# Side-chain swaps in a nanobody against demethylmenaquinone methyltransferase

The target was demethylmenaquinone methyltransferase from Staphylococcaceae: MQTENRIQTIFNSISDDYDHMNDIISFNQHTIWRNRTNREIFVKPGHQVLDLCCGTGDWTIQLAKNAGADITGLDFSENMLKVAREKTADIENITLVQGDATELPYDNNAFDIITIGFGLRNLPDYEKAVKEFYRVLKPGGQLVILETSNPENALINYGFNIYFGKIMPFLGEKITGSGQEYAWLYESTSNFLSKAELKSMMHTNGYINIKVIPHTFGTAATHIGYKPLEAAM

The starting nanobody, numbered sequentially along its chain, was: EVKLVESGGGLVQPGGSLRLSCAASGFTISTYILGWYRQTPGKQRDLVADIDEDGGAAYGDSVKGRFTISRDNTKNTVYLQMNSLKPEDTAVYYCAAIFPGPFNLIYWGQGTQVTVSS

Modelled complex:
């Protein structure tokens, strides 16, 4: 009774920012982060592009809008790929493959660009995966990792802990119905590498010119790195 | 606390049968894609079977006709019935739960050993 009235007061006090709150709660942020990440990816005719952990193919479809490039989407789940195949049935430059991102069924130096969106934190061995991406990248090839991340700012991180721990149980069921999934996303993100640790792991595994682009106060980030051009083999 | 706990693994003779179970706790499986994957040392992790929220099943080529995935949402459990087992089926079998959303939310079990000994 007192709790219910306080919840209603909280709703009223944040009404001016309600649409922004819904974007955060409803996963709409992932679209914004992907669009910002796409500005860093320059797909050219003749490029071979590998979209890892592609799910139902949303990023794969966006990458395929680059005429003359060939896009391969790879995911562990055949049922996710079943949906992706339906969505891409009329897109001729997409190939969809069931597979394990930590042990790719491709030769060395096969791809110009590798993308992985919200997948790396779920892989059983991050460093094995990053080494495998390096192996299949061509010299000069680009790795693009988009992933959820922990904010570095302690006040912002504290605010997100309160939000997911206290506010979400009251709002999540009412607005999104996704409180459990947000809690699981938060937990898996908390167990993942920091932005600096992922950058260091990429560097240790041979990537150069590594760029880190934080999103939404550091709650996600894009890591970009390159396989060096070959010395005249 | 979210958990997936596999059981039912063990040693079996070629041609035999096993039933694997994966009990979920800390979440309700009804809206999740559930799957079984297997891995042998030195090889990639292979899809054995997955089942969507509506009961639609897909199988790896090497197990079609021999294995059956099923789910019981009232018991919060996914099953893998394995018949006509072969030595090539020897692996660690992992249960996975996948929420079909933009963040690729996936949770893995700890795995259970299946050994088919000739």

All structures and outcomes came from comparing computer predictions, and none was measured.

## D52->N

In the binder's CDR2, D52 rested against target N79. Swapping it for asparagine was predicted to be helpful, and this mutant became the reference. N52 kept the contact and added a hydrogen bond to N79, perhaps because an amide can donate hydrogen bonds as well as accept them.

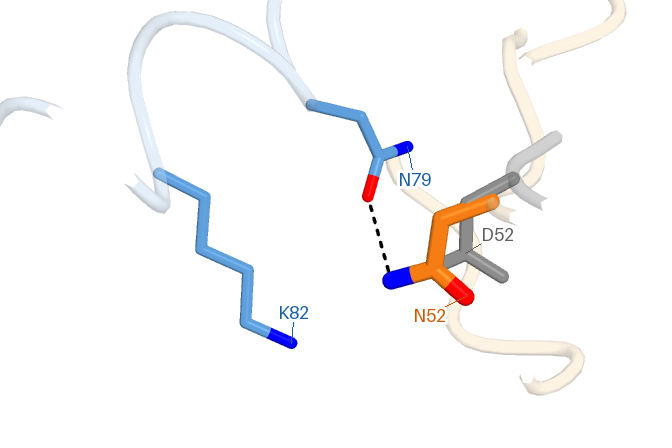
D52->N beside target N79 and K82, with the old side chain gray, the new one orange and target residues blue. These views use one predicted model apiece and draw its polar contacts as dashes; a bond that most other predictions lack is treated as absent in the text.

## F103->R

F103 in CDR3 lay among target F27, H30, F118, T148 and L185, its backbone hydrogen-bonded to target R121. Arginine was predicted to be severely damaging. The mutant could not be placed reliably on the target, probably because this largely nonpolar pocket offered little compensation for burying a charge.

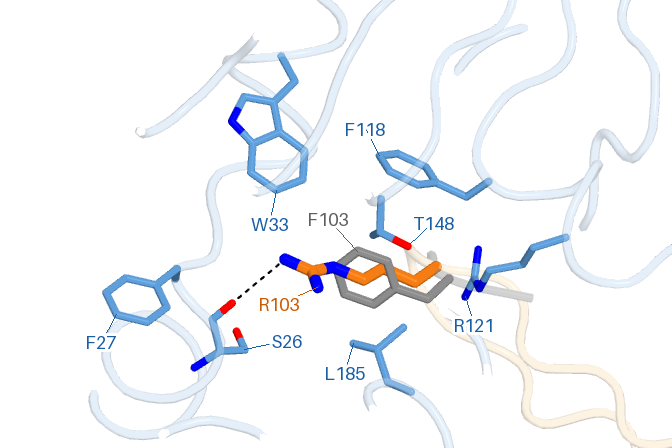
F103->R among target F27, W33, F118, R121, T148 and L185.

## A58->S

CDR2 residue A58 touched target E78. With serine there, the predicted effect was negative. S58 retained that contact, and both it and the binder's A57 backbone formed hydrogen bonds to target K82, while binder R45 lost touch with target F76. The contacts gave no clear explanation, but extra hydrogen bonds evidently guaranteed nothing.

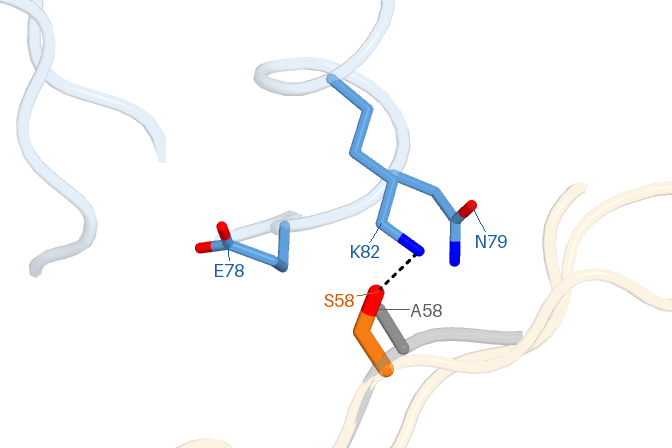
A58->S near target E78, N79 and K82.

## I106->V

I106 in CDR3 leaned on target N122. Shortening it to valine gave a better predicted binder, which became the reference. V106 touched target F76 as well as N122. Valine keeps isoleucine's branched, nonpolar character with one carbon fewer, and may have fitted this space more comfortably.

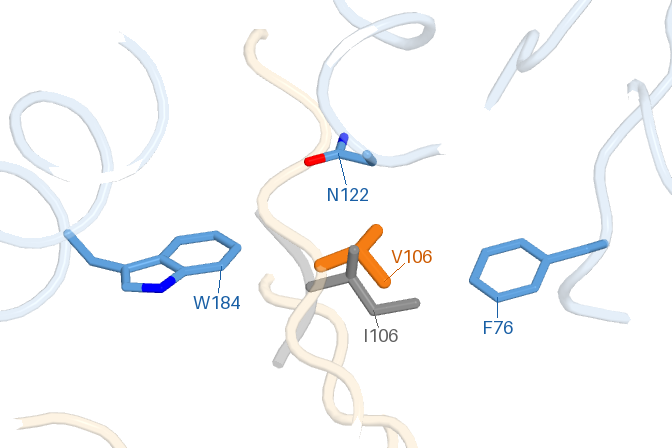
I106->V with target F76, N122 and W184.

## I33->L

In CDR1, I33 sat against target N79 and M80. Its isomer leucine was predicted to be very harmful. L33 reached the same residues, but binder N52 no longer nestled against N79. Moving the side chain's branch point may have disturbed this neighbor, although the contacts hardly explained so large an effect.

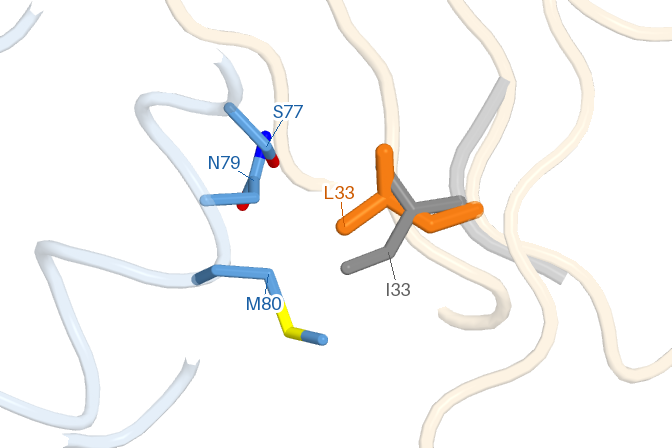
I33->L beside target S77, N79 and M80.

## Y32->F and V106->I

This mutant removed the hydroxyl from CDR1 residue Y32, which hydrogen-bonded to target E181, and restored isoleucine in place of binder V106, which touched target F76 and N122. It was a poorer predicted binder.

F32 met target W184 instead of E181, and binder F103 lost contact with target W33. Undoing the earlier valine swap plausibly contributed to the decline. However, I106 touched both F76 and N122 here, so merely reaching F76 could not explain valine's advantage.

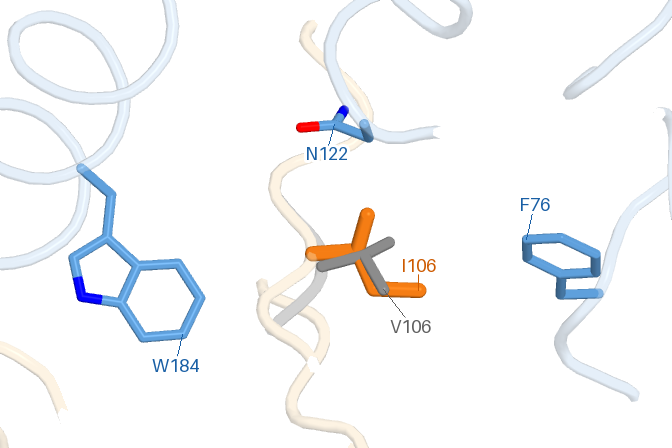
V106->I with target F76, N122 and W184.

## Y32->N

Binder Y32, with its hydrogen bond to target E181, was next changed alone to asparagine. The swap was predicted to be harmless, with no gain, and was not kept. N32 made no lasting target contact, while binder F99 picked up target W184. The tyrosine's hydrogen bond therefore seemed dispensable.

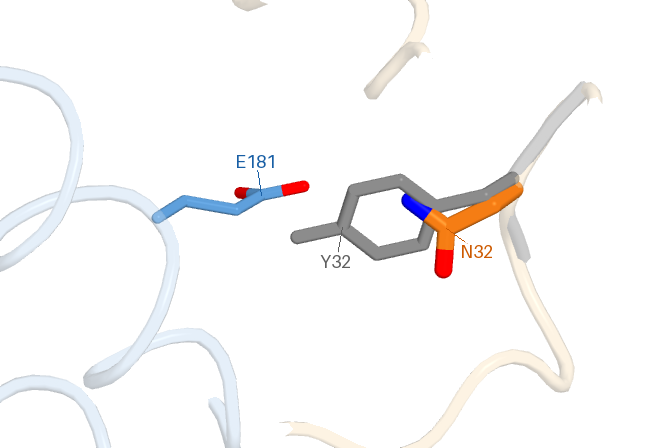
Y32->N near target E181.

## L105->K

L105 in CDR3 lay against target E181, W184 and L185. Lysine was predicted to be harmful. K105 kept E181 and W184 but lost L185, and binder Y32 and V2 parted from E181 and W184, respectively. Despite the nearby glutamate, no salt bridge appeared, suggesting that leucine's nonpolar bulk mattered more than an opposite charge.

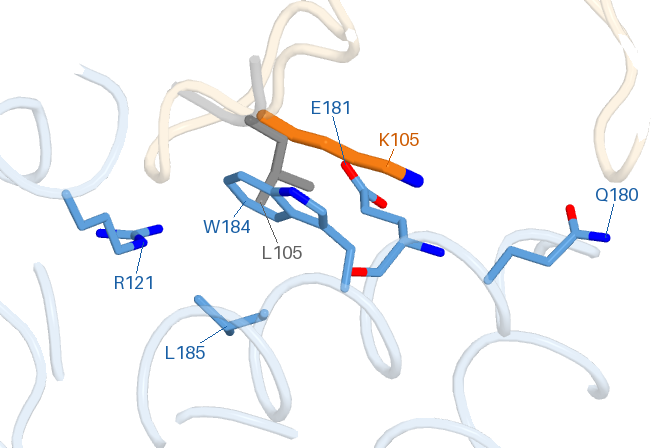
L105->K among target R121, E181, W184 and L185.

## D50->T and L105->W

D50 in CDR2 hydrogen-bonded to target S77 and N79 and to the backbone of E78 and N79. It became threonine, while binder L105, against target E181, W184 and L185, became tryptophan. The predicted effect was strongly negative.

No trustworthy arrangement of the complex emerged. Threonine may have broken the aspartate's hydrogen-bond network, or tryptophan may have crowded its site, but this mutant could not separate the two.

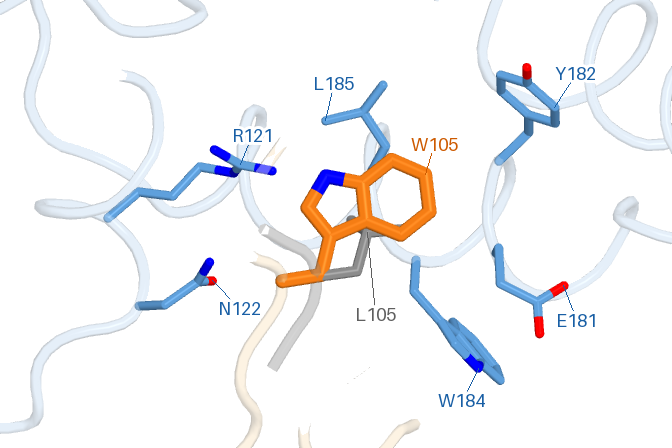
L105->W among target R121, N122, E181, W184 and L185.

## Y32->F and Y107->L

Phenylalanine replaced binder Y32, the partner of target E181, and leucine replaced CDR3 residue Y107, which rested on target W184. Together they were predicted to be tolerated, without improving on the reference. F32 only grazed target Q180, while L107 maintained the W184 contact. That contact apparently did not require an aromatic ring.

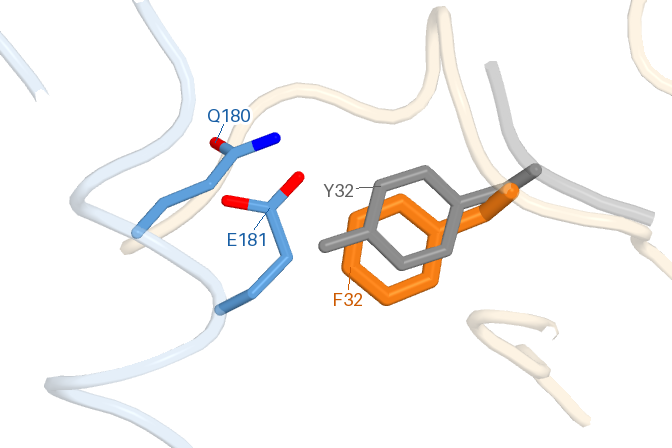
Y32->F near target Q180 and E181.

## F99->L

CDR3 residue F99 touched target E181. With leucine, the predicted effect was neutral, and the reference stood. L99 also touched E181, so a smaller nonpolar side chain seemed able to do the same job.

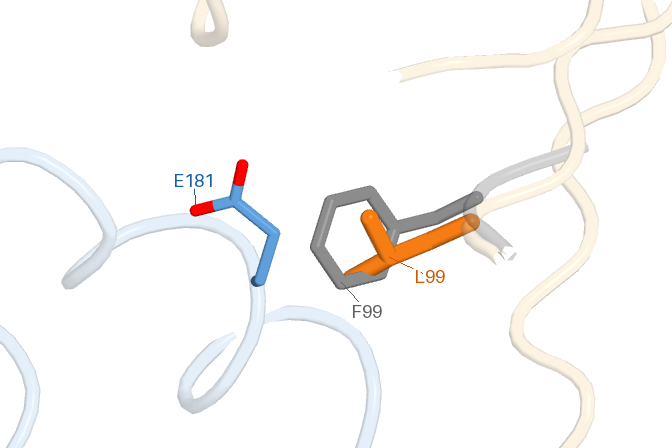
F99->L beside target E181.

## D50->T and F99->Y

Threonine again replaced binder D50, which bonded to target S77, E78 and N79, while tyrosine replaced binder F99 beside target E181. This was a far poorer predicted binder, and its position on the target was uncertain.

Both mutants containing T50 had now fared alike, which cast suspicion on the loss of aspartate, whose carboxylate readily accepts hydrogen bonds from backbone amides. Neither mutant isolated that swap, however.

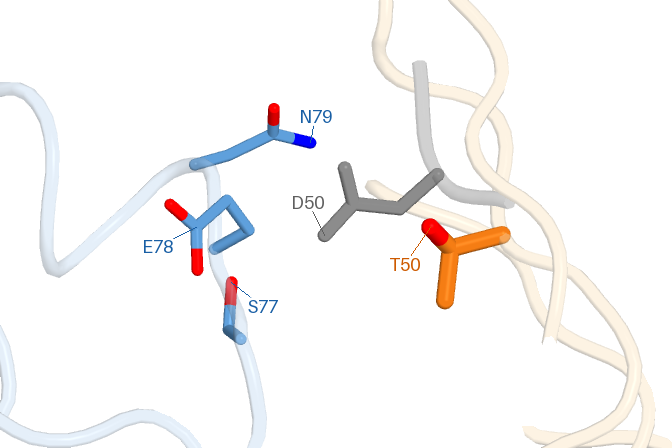
D50->T beside target S77, E78 and N79.

## Y32->A and D54->G

Binder Y32, bonded to target E181, was cut back to alanine, and CDR2 residue D54, which had no persistent target contact, became glycine. The pair was predicted to be advantageous and was carried into the reference.

Neither new residue held a target contact, but the binder's CDR3 contacts shifted. F99 reached target W184, and the backbones of N104 and V106 gained hydrogen bonds to target R121 and N122, respectively, while N104 lost its bond to the target F118 backbone. Smaller side chains may have let the loops settle differently, though neither swap could be credited alone.

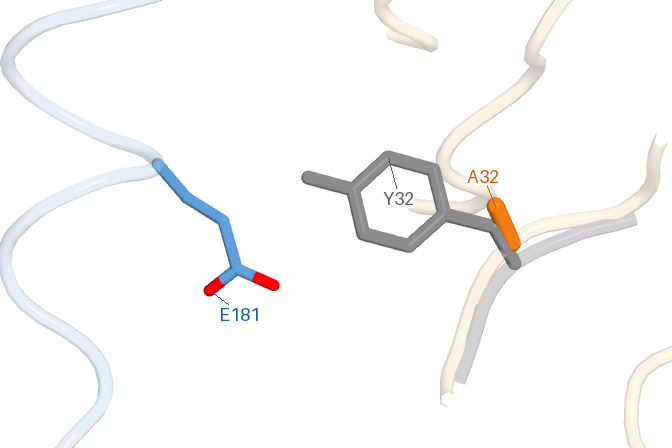
Y32->A near target E181.

## V106->K

Binder V106 touched target F76 and N122, with a backbone hydrogen bond to the latter. Lysine was predicted to be highly damaging. K106 still touched N122 but lost that bond and the F76 contact. Binder I98 also left F76, and binder N104 lost its backbone bond to target R121. A long, charged side chain probably suited this aromatic neighborhood poorly and unsettled the loop.

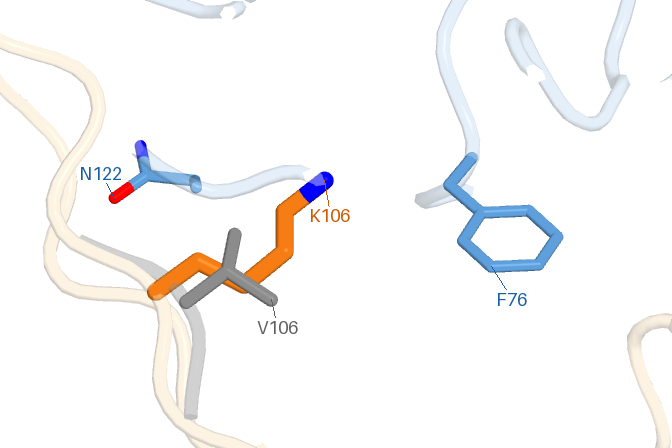
V106->K with target F76 and N122.

## Y107->N

Binder Y107 lay against target W184 and hydrogen-bonded to its backbone. Asparagine was predicted to be tolerated, and the reference stayed unchanged. N107 kept the contact without the bond. Binder N104 and V106 lost backbone bonds to target R121 and N122, respectively, but binder T28 gained bonds to target Q180, which may have compensated.

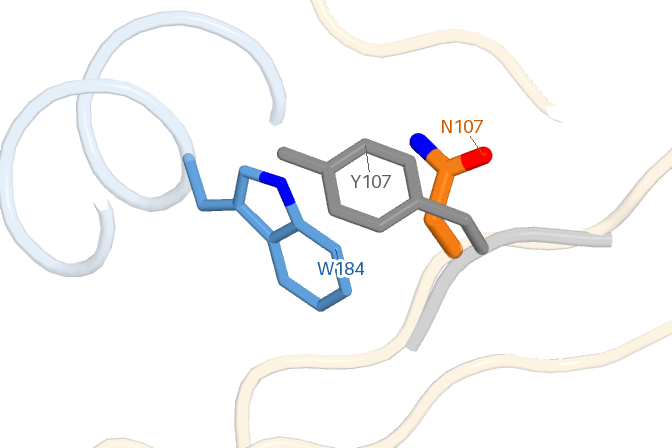
Y107->N beside target W184.

## The final design and what the target wants

The best design carried D52->N, I106->V, Y32->A and D54->G. It was a far better predicted binder than the starting nanobody, with a confidently modelled interface.

Its sequence was: EVKLVESGGGLVQPGGSLRLSCAASGFTISTAILGWYRQTPGKQRDLVADINEGGGAAYGDSVKGRFTISRDNTKNTVYLQMNSLKPEDTAVYYCAAIFPGPFNLVYWGQGTQVTVSS

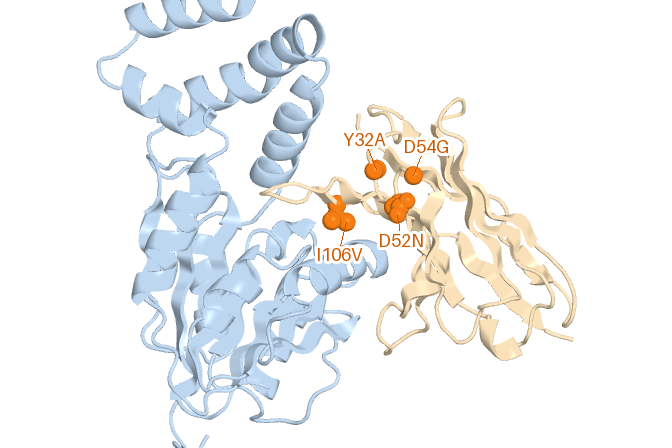
The whole final complex, with the target pale blue, the binder pale orange and side chains that differ from the start as orange spheres.

In the binder's CDR3, the predictions favored nonpolar side chains: phenylalanine at 103 in the pocket around target F118, leucine at 105 against target W184 and L185, and compact valine at 106 by target F76 and N122. A positive charge was unfavorable at each position.

Around target S77 to M80, they favored isoleucine at binder position 33, asparagine at 52, alanine at 58 and probably the hydrogen-bonding aspartate at 50. They argued against even conservative swaps at 33 and 58. Framework residues Y37, Q44, R45, L47 and W108 also met the target but were never varied.

Binder positions 32, 99 and 107 were more forgiving, and small residues at 32 and 54 were favored as a pair. Overall, the predictions favored preserving the fit of the nonpolar side chains over simply adding hydrogen bonds or charges.